Redesigning a nanobody loop by loop against a Lygus hesperus dehydrogenase

Target, dehydrogenase/reductase SDR family member 11 from Lygus hesperus (possibly one domain of it): MSDLEGKVVIVTGASSGIGEAIVVQLVDAGLRVAGLARRIGRVEKLAQSLEGKKGALSPVKCDVSVEDEVKNAFAWVEANLGPPTALINNAGVLKQGVLTAHPVTV
Starting binder, a nanobody: QVKLEESGGGLVQAGGSLRLSCAASGRTDSILFMGWFRQTPGKERELVAAIASLGNPTHYADSVKGRFTISRDNAKSTVYLQMNSLKPEDTAVYYCAAYTYRTFGDYWGPGTQVTVSS

This is the structural model for those sequences.
Amino acid sequence: MSDLEGKVVIVTGASSGIGEAIVVQLVDAGLRVAGLARRIGRVEKLAQSLEGKKGALSPVKCDVSVEDEVKNAFAWVEANLGPPTALINNAGVLKQGVLTAHPVTV
Amino acid sequence: QVKLEESGGGLVQAGGSLRLSCAASGRTDSILFMGWFRQTPGKERELVAAIASLGNPTHYADSVKGRFTISRDNAKSTVYLQMNSLKPEDTAVYYCAAYTYRTFGDYWGPGTQVTVSS
Repeated sequence: MSDLEGKVVIVTGASSGIGEAIVVQLVDAGLRVAGLARRIGRVEKLAQSLEGKKGALSPVKCDVSVEDEVKNAFAWVEANLGPPTALINNAGVLKQGVLTAHPVTV
Repeated sequence: QVKLEESGGGLVQAGGSLRLSCAASGRTDSILFMGWFRQTPGKERELVAAIASLGNPTHYADSVKGRFTISRDNAKSTVYLQMNSLKPEDTAVYYCAAYTYRTFGDYWGPGTQVTVSS
């Protein structure tokens, strides 16, 4: 459980019902989560409600269908949160689309 | 580790119903969501329905909306798929899957055959 504390995870589709549930569970487990969504208002409100938890949620506006926005989001995550350990492509699973993920290596 | 076991598959006539069950055991506290996928020969597995562990939000493929219902037992890591108004195109092997944050990986059951005869 606590061996995951502080690790960085990117979650796509973070404003969806399933995406929000995933984010909350990860933050409760102590992970630093970048929540990517096209419209970040719900993700911002969620981040406020998670203040004081073991982990944290950073909202990142990103249309995952736009390659430059994905590149910018990953660069922001690396610069501000650190290299991500994992990508949870919730948007791709739910919509059958393929999101190009950046390799995560230690 | 998470272990998944499906049950409830079988042969049914078009218009009929089946209920699939998937019991998760092992380190289930790290499951983010569970879902049902199906596969026909020569095609990739496709998502049918998913349910997240926290709060039970759901998602359905368009092809099954209004006919299939995913649900979760509040006391156990068991997920159900109620399949109503079955059609021959629903014929497939149905797999239960779970995604966990402990390994950031997916776990799959062995699959259960659903055959819908016309």

Residues are numbered sequentially along each chain as shown, not by an antibody scheme. Treat every structure and every binding effect here as a prediction model's reasonable guess, not a lab result.

The site on the target is mostly greasy. Helix residues I18, A21, I22, V24, L26 and A29 line much of it, with the polar Q25 among them. Strand residues V9, A86, L87 and I88 add another patch, and L94, L99 and M1 lie around the edges. The charged D3 is an exception. In the starting model, the binder's CDR1 reaches I22, Q25 and L26. Its CDR2 covers G17, I18, A21, V24 and L94, while its CDR3 spans L4, V9, A29, L31 and I88.

What happens if CDR1 takes I31T and CDR2 takes L54I?

Prediction: the modelled interaction stays about as strong, so the starting design remains the best design so far. The binder's backbone at position 31 hydrogen-bonds to the target's Q25 with either residue. At position 54, leucine touches A21 and V24, while isoleucine touches A21 and Q25. One contact is traded for another, which fits a level result.

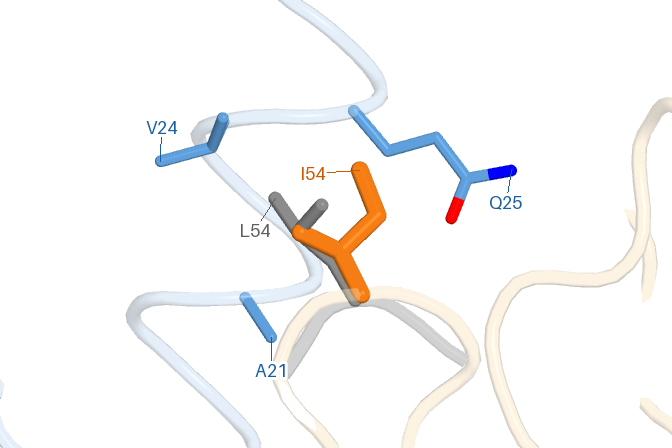
Close-up of L54I near target residues A21, V24 and Q25, with the old side chain in gray, the new one in orange and the target's residues in blue. Each close-up shows one of several predicted models, with close polar atoms joined by dashes; the description keeps to bonds found in a majority of the models.

What if L32N in CDR1 is combined with R102M in CDR3?

Prediction: this design ranks far lower, and neither swap is kept. L32 originally nestles against I22, Q25 and L26, while R102 only grazes M1, D3 and L4. The model can't place the variant reliably, so its new contacts can't be read. Polar asparagine probably suits the greasy I22 and L26 less well than leucine does, though the pair was tested together.

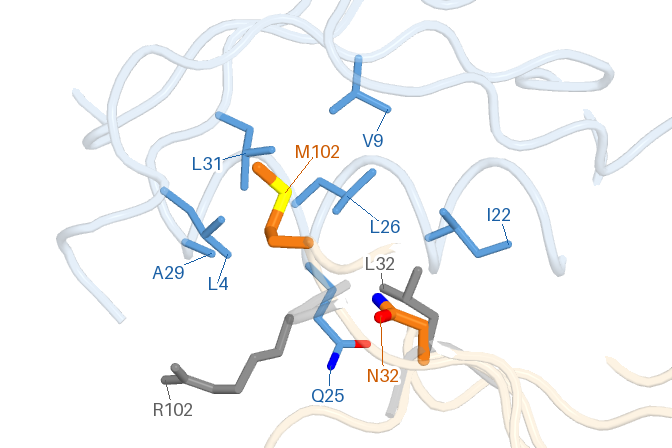
Close-up of L32N and R102M, with the variant laid onto the earlier design's pose, near target residues L4, V9, I22, Q25, L26, A29 and L31.

Can D29I in CDR1 work alongside Y99W and Y101F in CDR3?

Prediction: the trio is disfavored by the calculation, and the best design so far is unchanged. W99 keeps Y99's contact with I88, adds L99 and A101, and hydrogen-bonds to the backbone of the target's T100. F101 still meets L4, L26 and A29 but loses Q25, and I29 gives up a slight touch on Q25. The added contacts don't explain the drop.

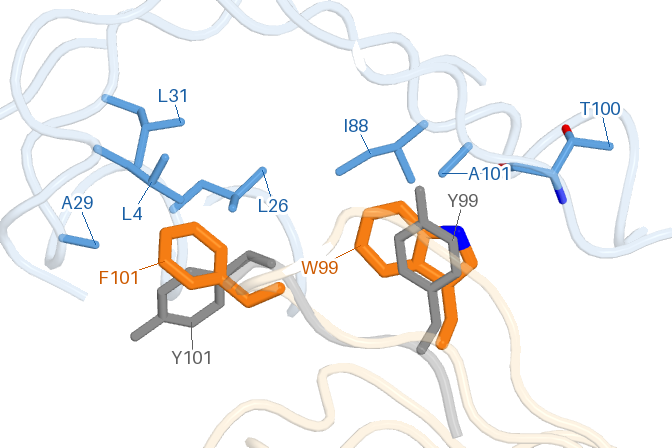
Close-up of Y99W and Y101F near target residues L4, L26, A29, L31, I88, T100 and A101.

How does CDR2 respond to P57Y plus H59M?

Prediction: the pair is expected to impair binding, so both original residues stay. Y57 touches the same G17, I18 and A21 as P57 did. H59, however, rests on L94 and hydrogen-bonds to its backbone, whereas M59 only brushes I18. The binder's A52 also loses I18. Losing the L94 anchor is a plausible reason, but the swaps weren't separated.

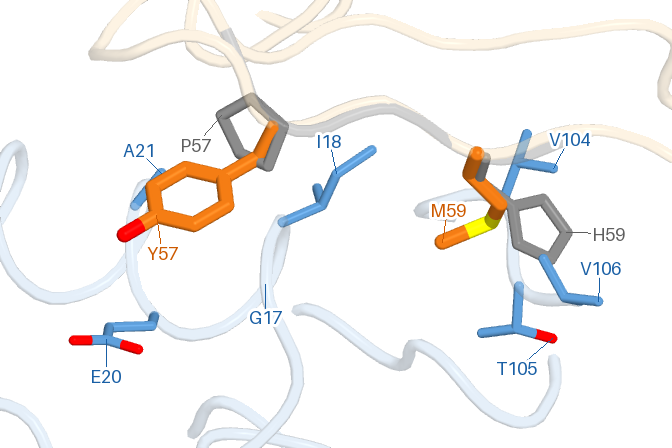
Close-up of P57Y and H59M near target residues G17, I18, E20, A21, V104, T105 and V106.

Does F33W in CDR1 go well with Y101F in CDR3?

Prediction: the model sees little difference, and the pair isn't carried forward. W33 retains F33's contact with I22 and also reaches V93 and L99. F101 holds on to all four of Y101's partners, L4, Q25, L26 and A29. The larger ring at position 33 finds more to touch, yet the contacts don't show why this brings no gain.

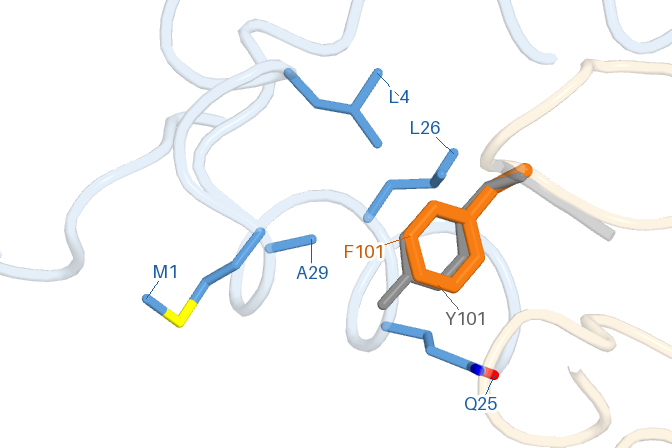
Close-up of Y101F near target residues M1, L4, Q25, L26 and A29.

What does CDR2 gain or lose from S53T together with L54I?

Prediction: this design ranks higher and becomes the best design so far, with both swaps carried forward. T53, like S53, makes only a light touch on Q25. I54 keeps L54's contacts with A21 and V24 and adds Q25. That fuller contact may help, but L54I was level when paired with I31T, so the gain can't be pinned on either swap.

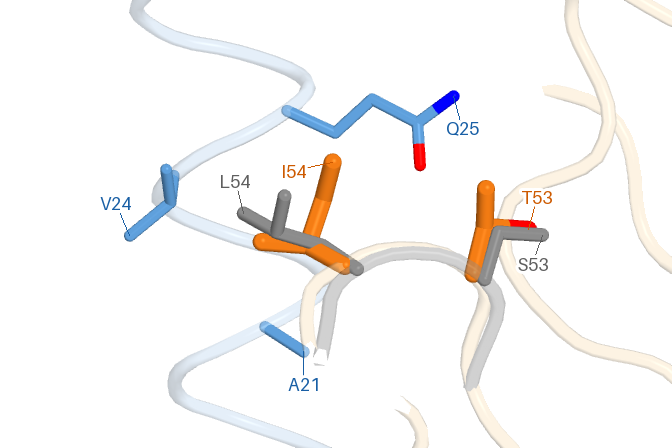
Close-up of S53T and L54I near target residues A21, V24 and Q25.

Will the interface accept I31H in CDR1 and Y101D in CDR3?

Prediction: the design is much less likely to bind, by the model, and both swaps are dropped. Before the change, the backbone at I31 hydrogen-bonds to Q25, and Y101 lies across L4, Q25, L26 and A29. The variant has no dependable modelled position. A negative charge at 101 would probably be uncomfortable beside L4, L26 and A29, though I31H may also contribute.

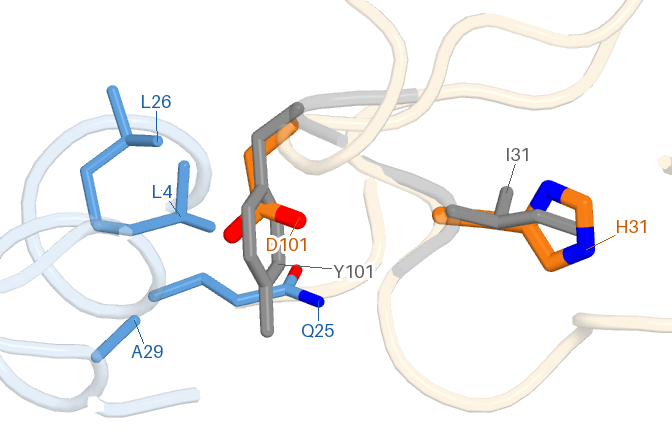
Close-up of I31H and Y101D, with the variant laid onto the earlier design's pose, near target residues L4, Q25, L26 and A29.

What if H59W in CDR2 joins D106L in CDR3?

Prediction: the pair is favored by the calculation, and both swaps enter the best design so far. W59 continues to sit against L94, as H59 did. D106 had no lasting contact with the target, whereas L106 settles on L99. The binder's F104 also gains T85. Replacing a charge with a greasy side chain beside L99 makes sense, but the two swaps share the credit.

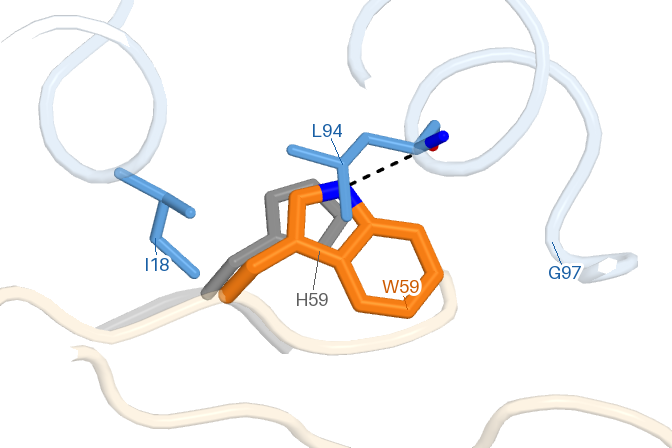
Close-up of H59W near target residues I18, L94 and G97.

Can R27F in CDR1 be combined with A52Y and T53S in CDR2?

Prediction: binding is predicted to suffer badly, and the best design so far stands. R27 has no lasting target contact, A52 rests on I18, and T53 now leans on Q25. No trustworthy arrangement emerges for the variant. Tyrosine is much larger than alanine, so crowding near I18 is possible, but the trio leaves the cause open.

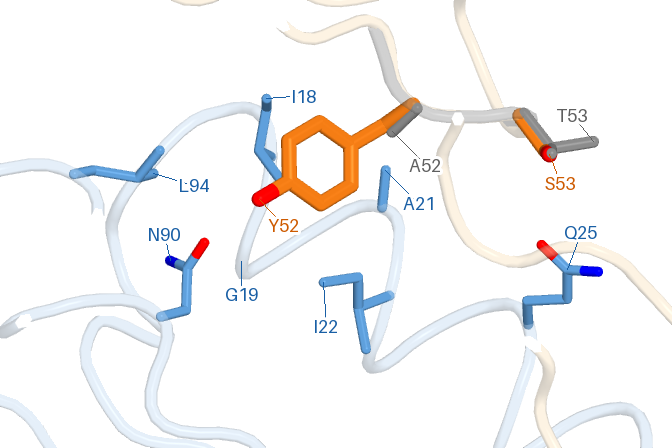
Close-up of A52Y and T53S, with the variant laid onto the earlier design's pose, near target residues I18, G19, A21, I22, Q25, N90 and L94.

How do F33V in CDR1 and R102L plus G105R in CDR3 fare together?

Prediction: the modelled strength hardly moves, so none of the three is adopted. F33 touches I22 and L99, and the smaller V33 keeps only I22. L102 lightly meets M1 and L4, losing R102's light touch on D3. Position 105 has no lasting target contact with either residue, and F104 loses T85. Why these losses cost so little isn't clear from the contacts.

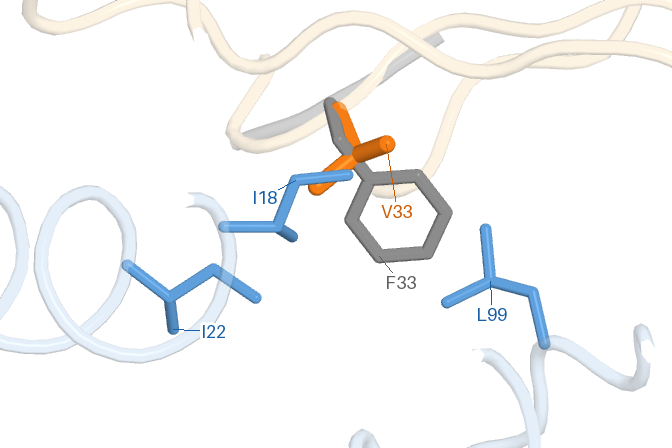
Close-up of F33V near target residues I18, I22 and L99.

What if CDR1 takes F33Y while CDR3 takes Y101M and L106Y?

Prediction: the modelled interaction gets stronger, and all three swaps are carried forward. M101 keeps Y101's contacts with L4, Q25, L26 and A29 and adds M1. Y106 stays on L99, as L106 did. Y33 keeps I22 but loses L99, and P57 loses I18. Methionine's greasy side chain suits this patch, though the trio doesn't show which swap matters most.

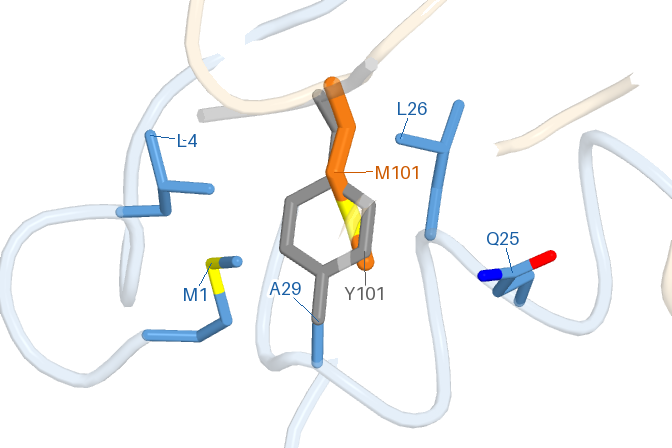
Close-up of Y101M near target residues M1, L4, Q25, L26 and A29.

Does the design tolerate T53V and P57K in CDR2 with Y106F in CDR3?

Prediction: this version falls far down the ranking, and the best design so far is retained. V53 merely skims Q25, where T53 had a firmer contact. K57 holds G17 and gains I18 but loses A21. F106 no longer has a lasting hold on L99, and I54 loses both A21 and V24. Contact loss across both loops fits the poor result, without singling out one swap.

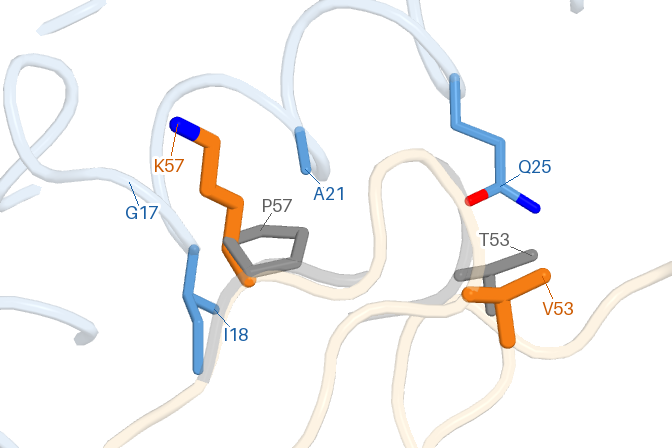
Close-up of T53V and P57K near target residues G17, I18, A21 and Q25.

What follows from L32T in CDR1 and A50G in CDR2?

Prediction: the pair is strongly disfavored by the calculation, so L32 and A50 remain. L32 sits against I22, Q25 and L26, and A50 makes a marginal touch on I18. The model offers no reliable placement once both change. Threonine is more polar than leucine and fills less space, a likely handicap beside I22 and L26, but A50G can't be excluded.

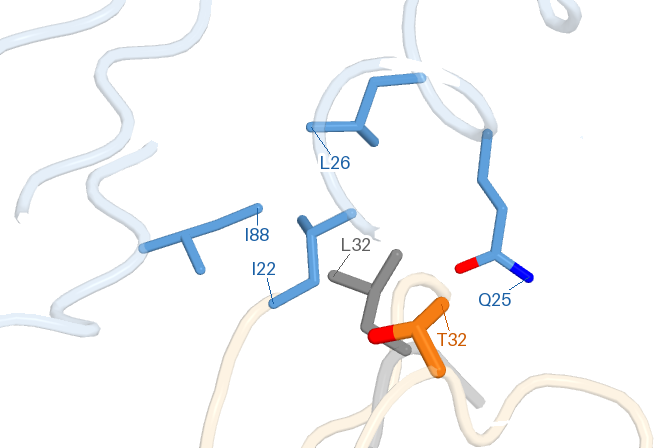
Close-up of L32T near target residues I22, Q25, L26 and I88.

Could P57F and T58P reshape CDR2 usefully?

Prediction: the design is less likely to bind, by the model, and neither swap is kept. F57 holds G17 and A21 and adds I18, while P58 gives up T58's faint touch on I18. Elsewhere, the backbone hydrogen bond to Q25 moves from I31 to L32, Y33 gains I18, and T53 loses Q25. The gains and losses are mixed and don't clearly explain the decline.

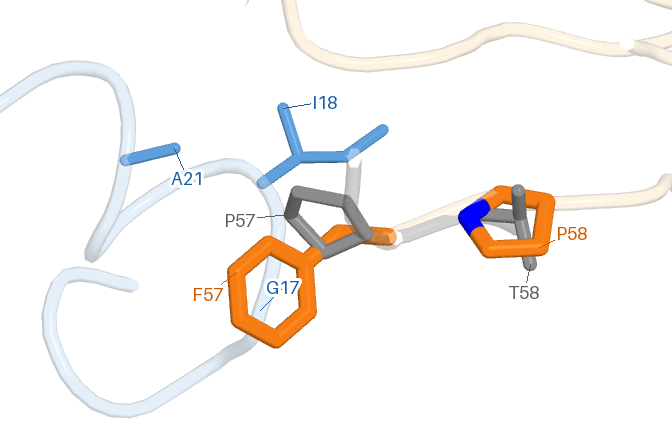
Close-up of P57F and T58P near target residues G17, I18 and A21.

Can CDR1 carry L32R if CDR2 also takes I51M?

Prediction: binding is expected to be much weaker, and the best design so far doesn't change. L32 fills the space by I22, Q25 and L26, and I51 has a glancing contact with I18. The variant can't be positioned with any confidence. Arginine's positive charge is probably a poor match for I22 and L26, with I51M an untested contributor in its own right.

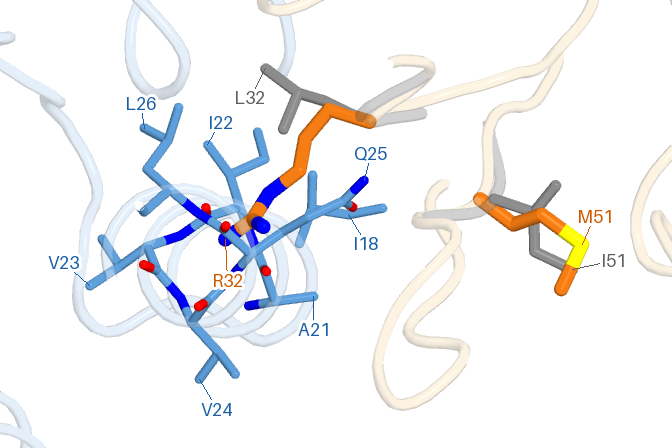
Close-up of L32R and I51M, with the variant laid onto the earlier design's pose, near target residues I18, A21, I22, V23, V24, Q25 and L26.

What if CDR3 is changed at three places, with Y99T, T103P and F104V?

Prediction: the trio ranks far lower, and all three original residues stay. Y99 rests on I88 and A101, while F104 covers V9, T85, A86 and I88. T103 has no lasting target contact. The altered loop gets no reliable modelled position. Threonine and valine offer less surface than the aromatic rings they replace, a probable weakness here, though T103P may matter too.

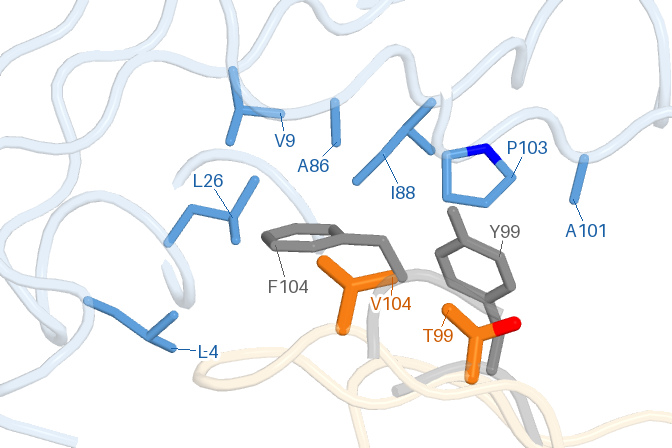
Close-up of Y99T and F104V, with the variant laid onto the earlier design's pose, near target residues L4, V9, L26, A86, I88, A101 and P103.

How does L32H in CDR1 behave alongside Y99I in CDR3?

Prediction: the modelled interaction becomes far weaker, and the pair is rejected. L32 contributes I22, Q25 and L26, and Y99 contributes I88 and A101. With both replaced, the model finds no arrangement it can trust. Histidine is more polar than leucine, which probably hurts beside I22 and L26, but losing the ring at 99 may contribute.

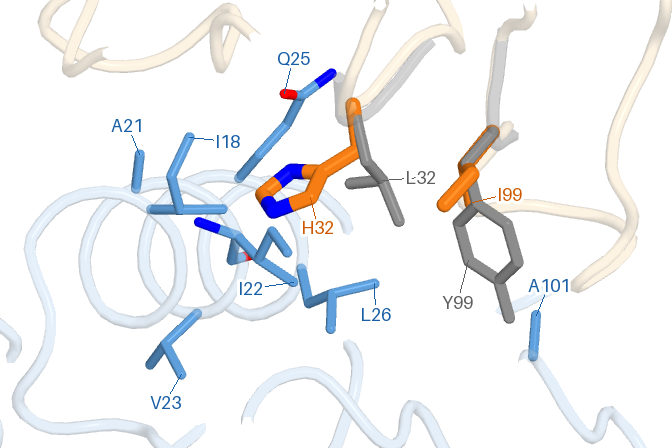
Close-up of L32H and Y99I, with the variant laid onto the earlier design's pose, near target residues I18, A21, I22, V23, Q25, L26 and A101.

The best design overall carries F33Y, S53T, L54I, H59W, Y101M and D106Y, and is predicted to bind far better than the starting nanobody.

Best design: QVKLEESGGGLVQAGGSLRLSCAASGRTDSILYMGWFRQTPGKERELVAAIATIGNPTWYADSVKGRFTISRDNAKSTVYLQMNSLKPEDTAVYYCAAYTMRTFGYYWGPGTQVTVSS

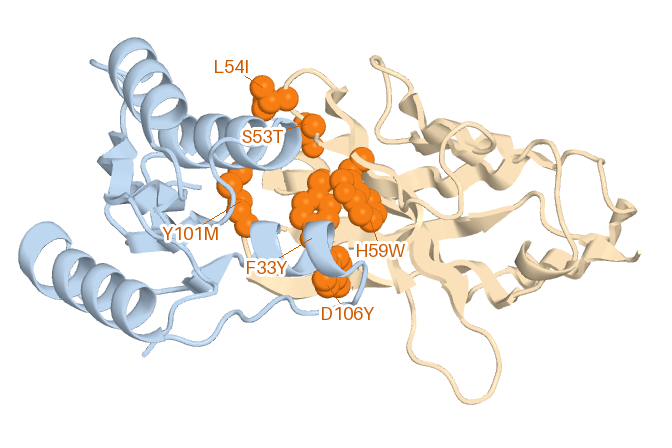
The whole final complex, with the target in pale blue, the binder in pale orange and the side chains that differ from the start as orange spheres.

What does this target want from a binder? The predictions favor a greasy surface with a few well-placed polar contacts. Position 32 gives the most consistent lesson: keep leucine against I22 and L26. Asparagine, threonine, arginine and histidine all do far worse there, though each came with another swap. Position 101 wants a long, largely greasy side chain across L4, L26 and A29. Methionine belongs to an improved design, phenylalanine gives level or worse results, and aspartate appears in a much poorer one.

In CDR2, the predictions favor isoleucine at 54 by A21 and V24, threonine at 53 by Q25, and tryptophan at 59 on L94. Proline at 57 is the safest choice, since tyrosine, phenylalanine and lysine all appear in weaker designs, always in company. In CDR3, keep the aromatic residues Y99 and F104 over I88 and its neighbors. At 106, leucine and tyrosine both reach L99 in improved designs, while the original aspartate doesn't.

Some positions are looser. Position 33 accepts several aromatic residues and even valine without a clear penalty. R102 forms a salt bridge with D3 in the final model, yet leucine there was part of a level result. Above all, avoid putting charge or strong polarity against the I22, L26 and A29 surface. Because swaps were always tested in groups, single-swap versions would be the best check on these lessons.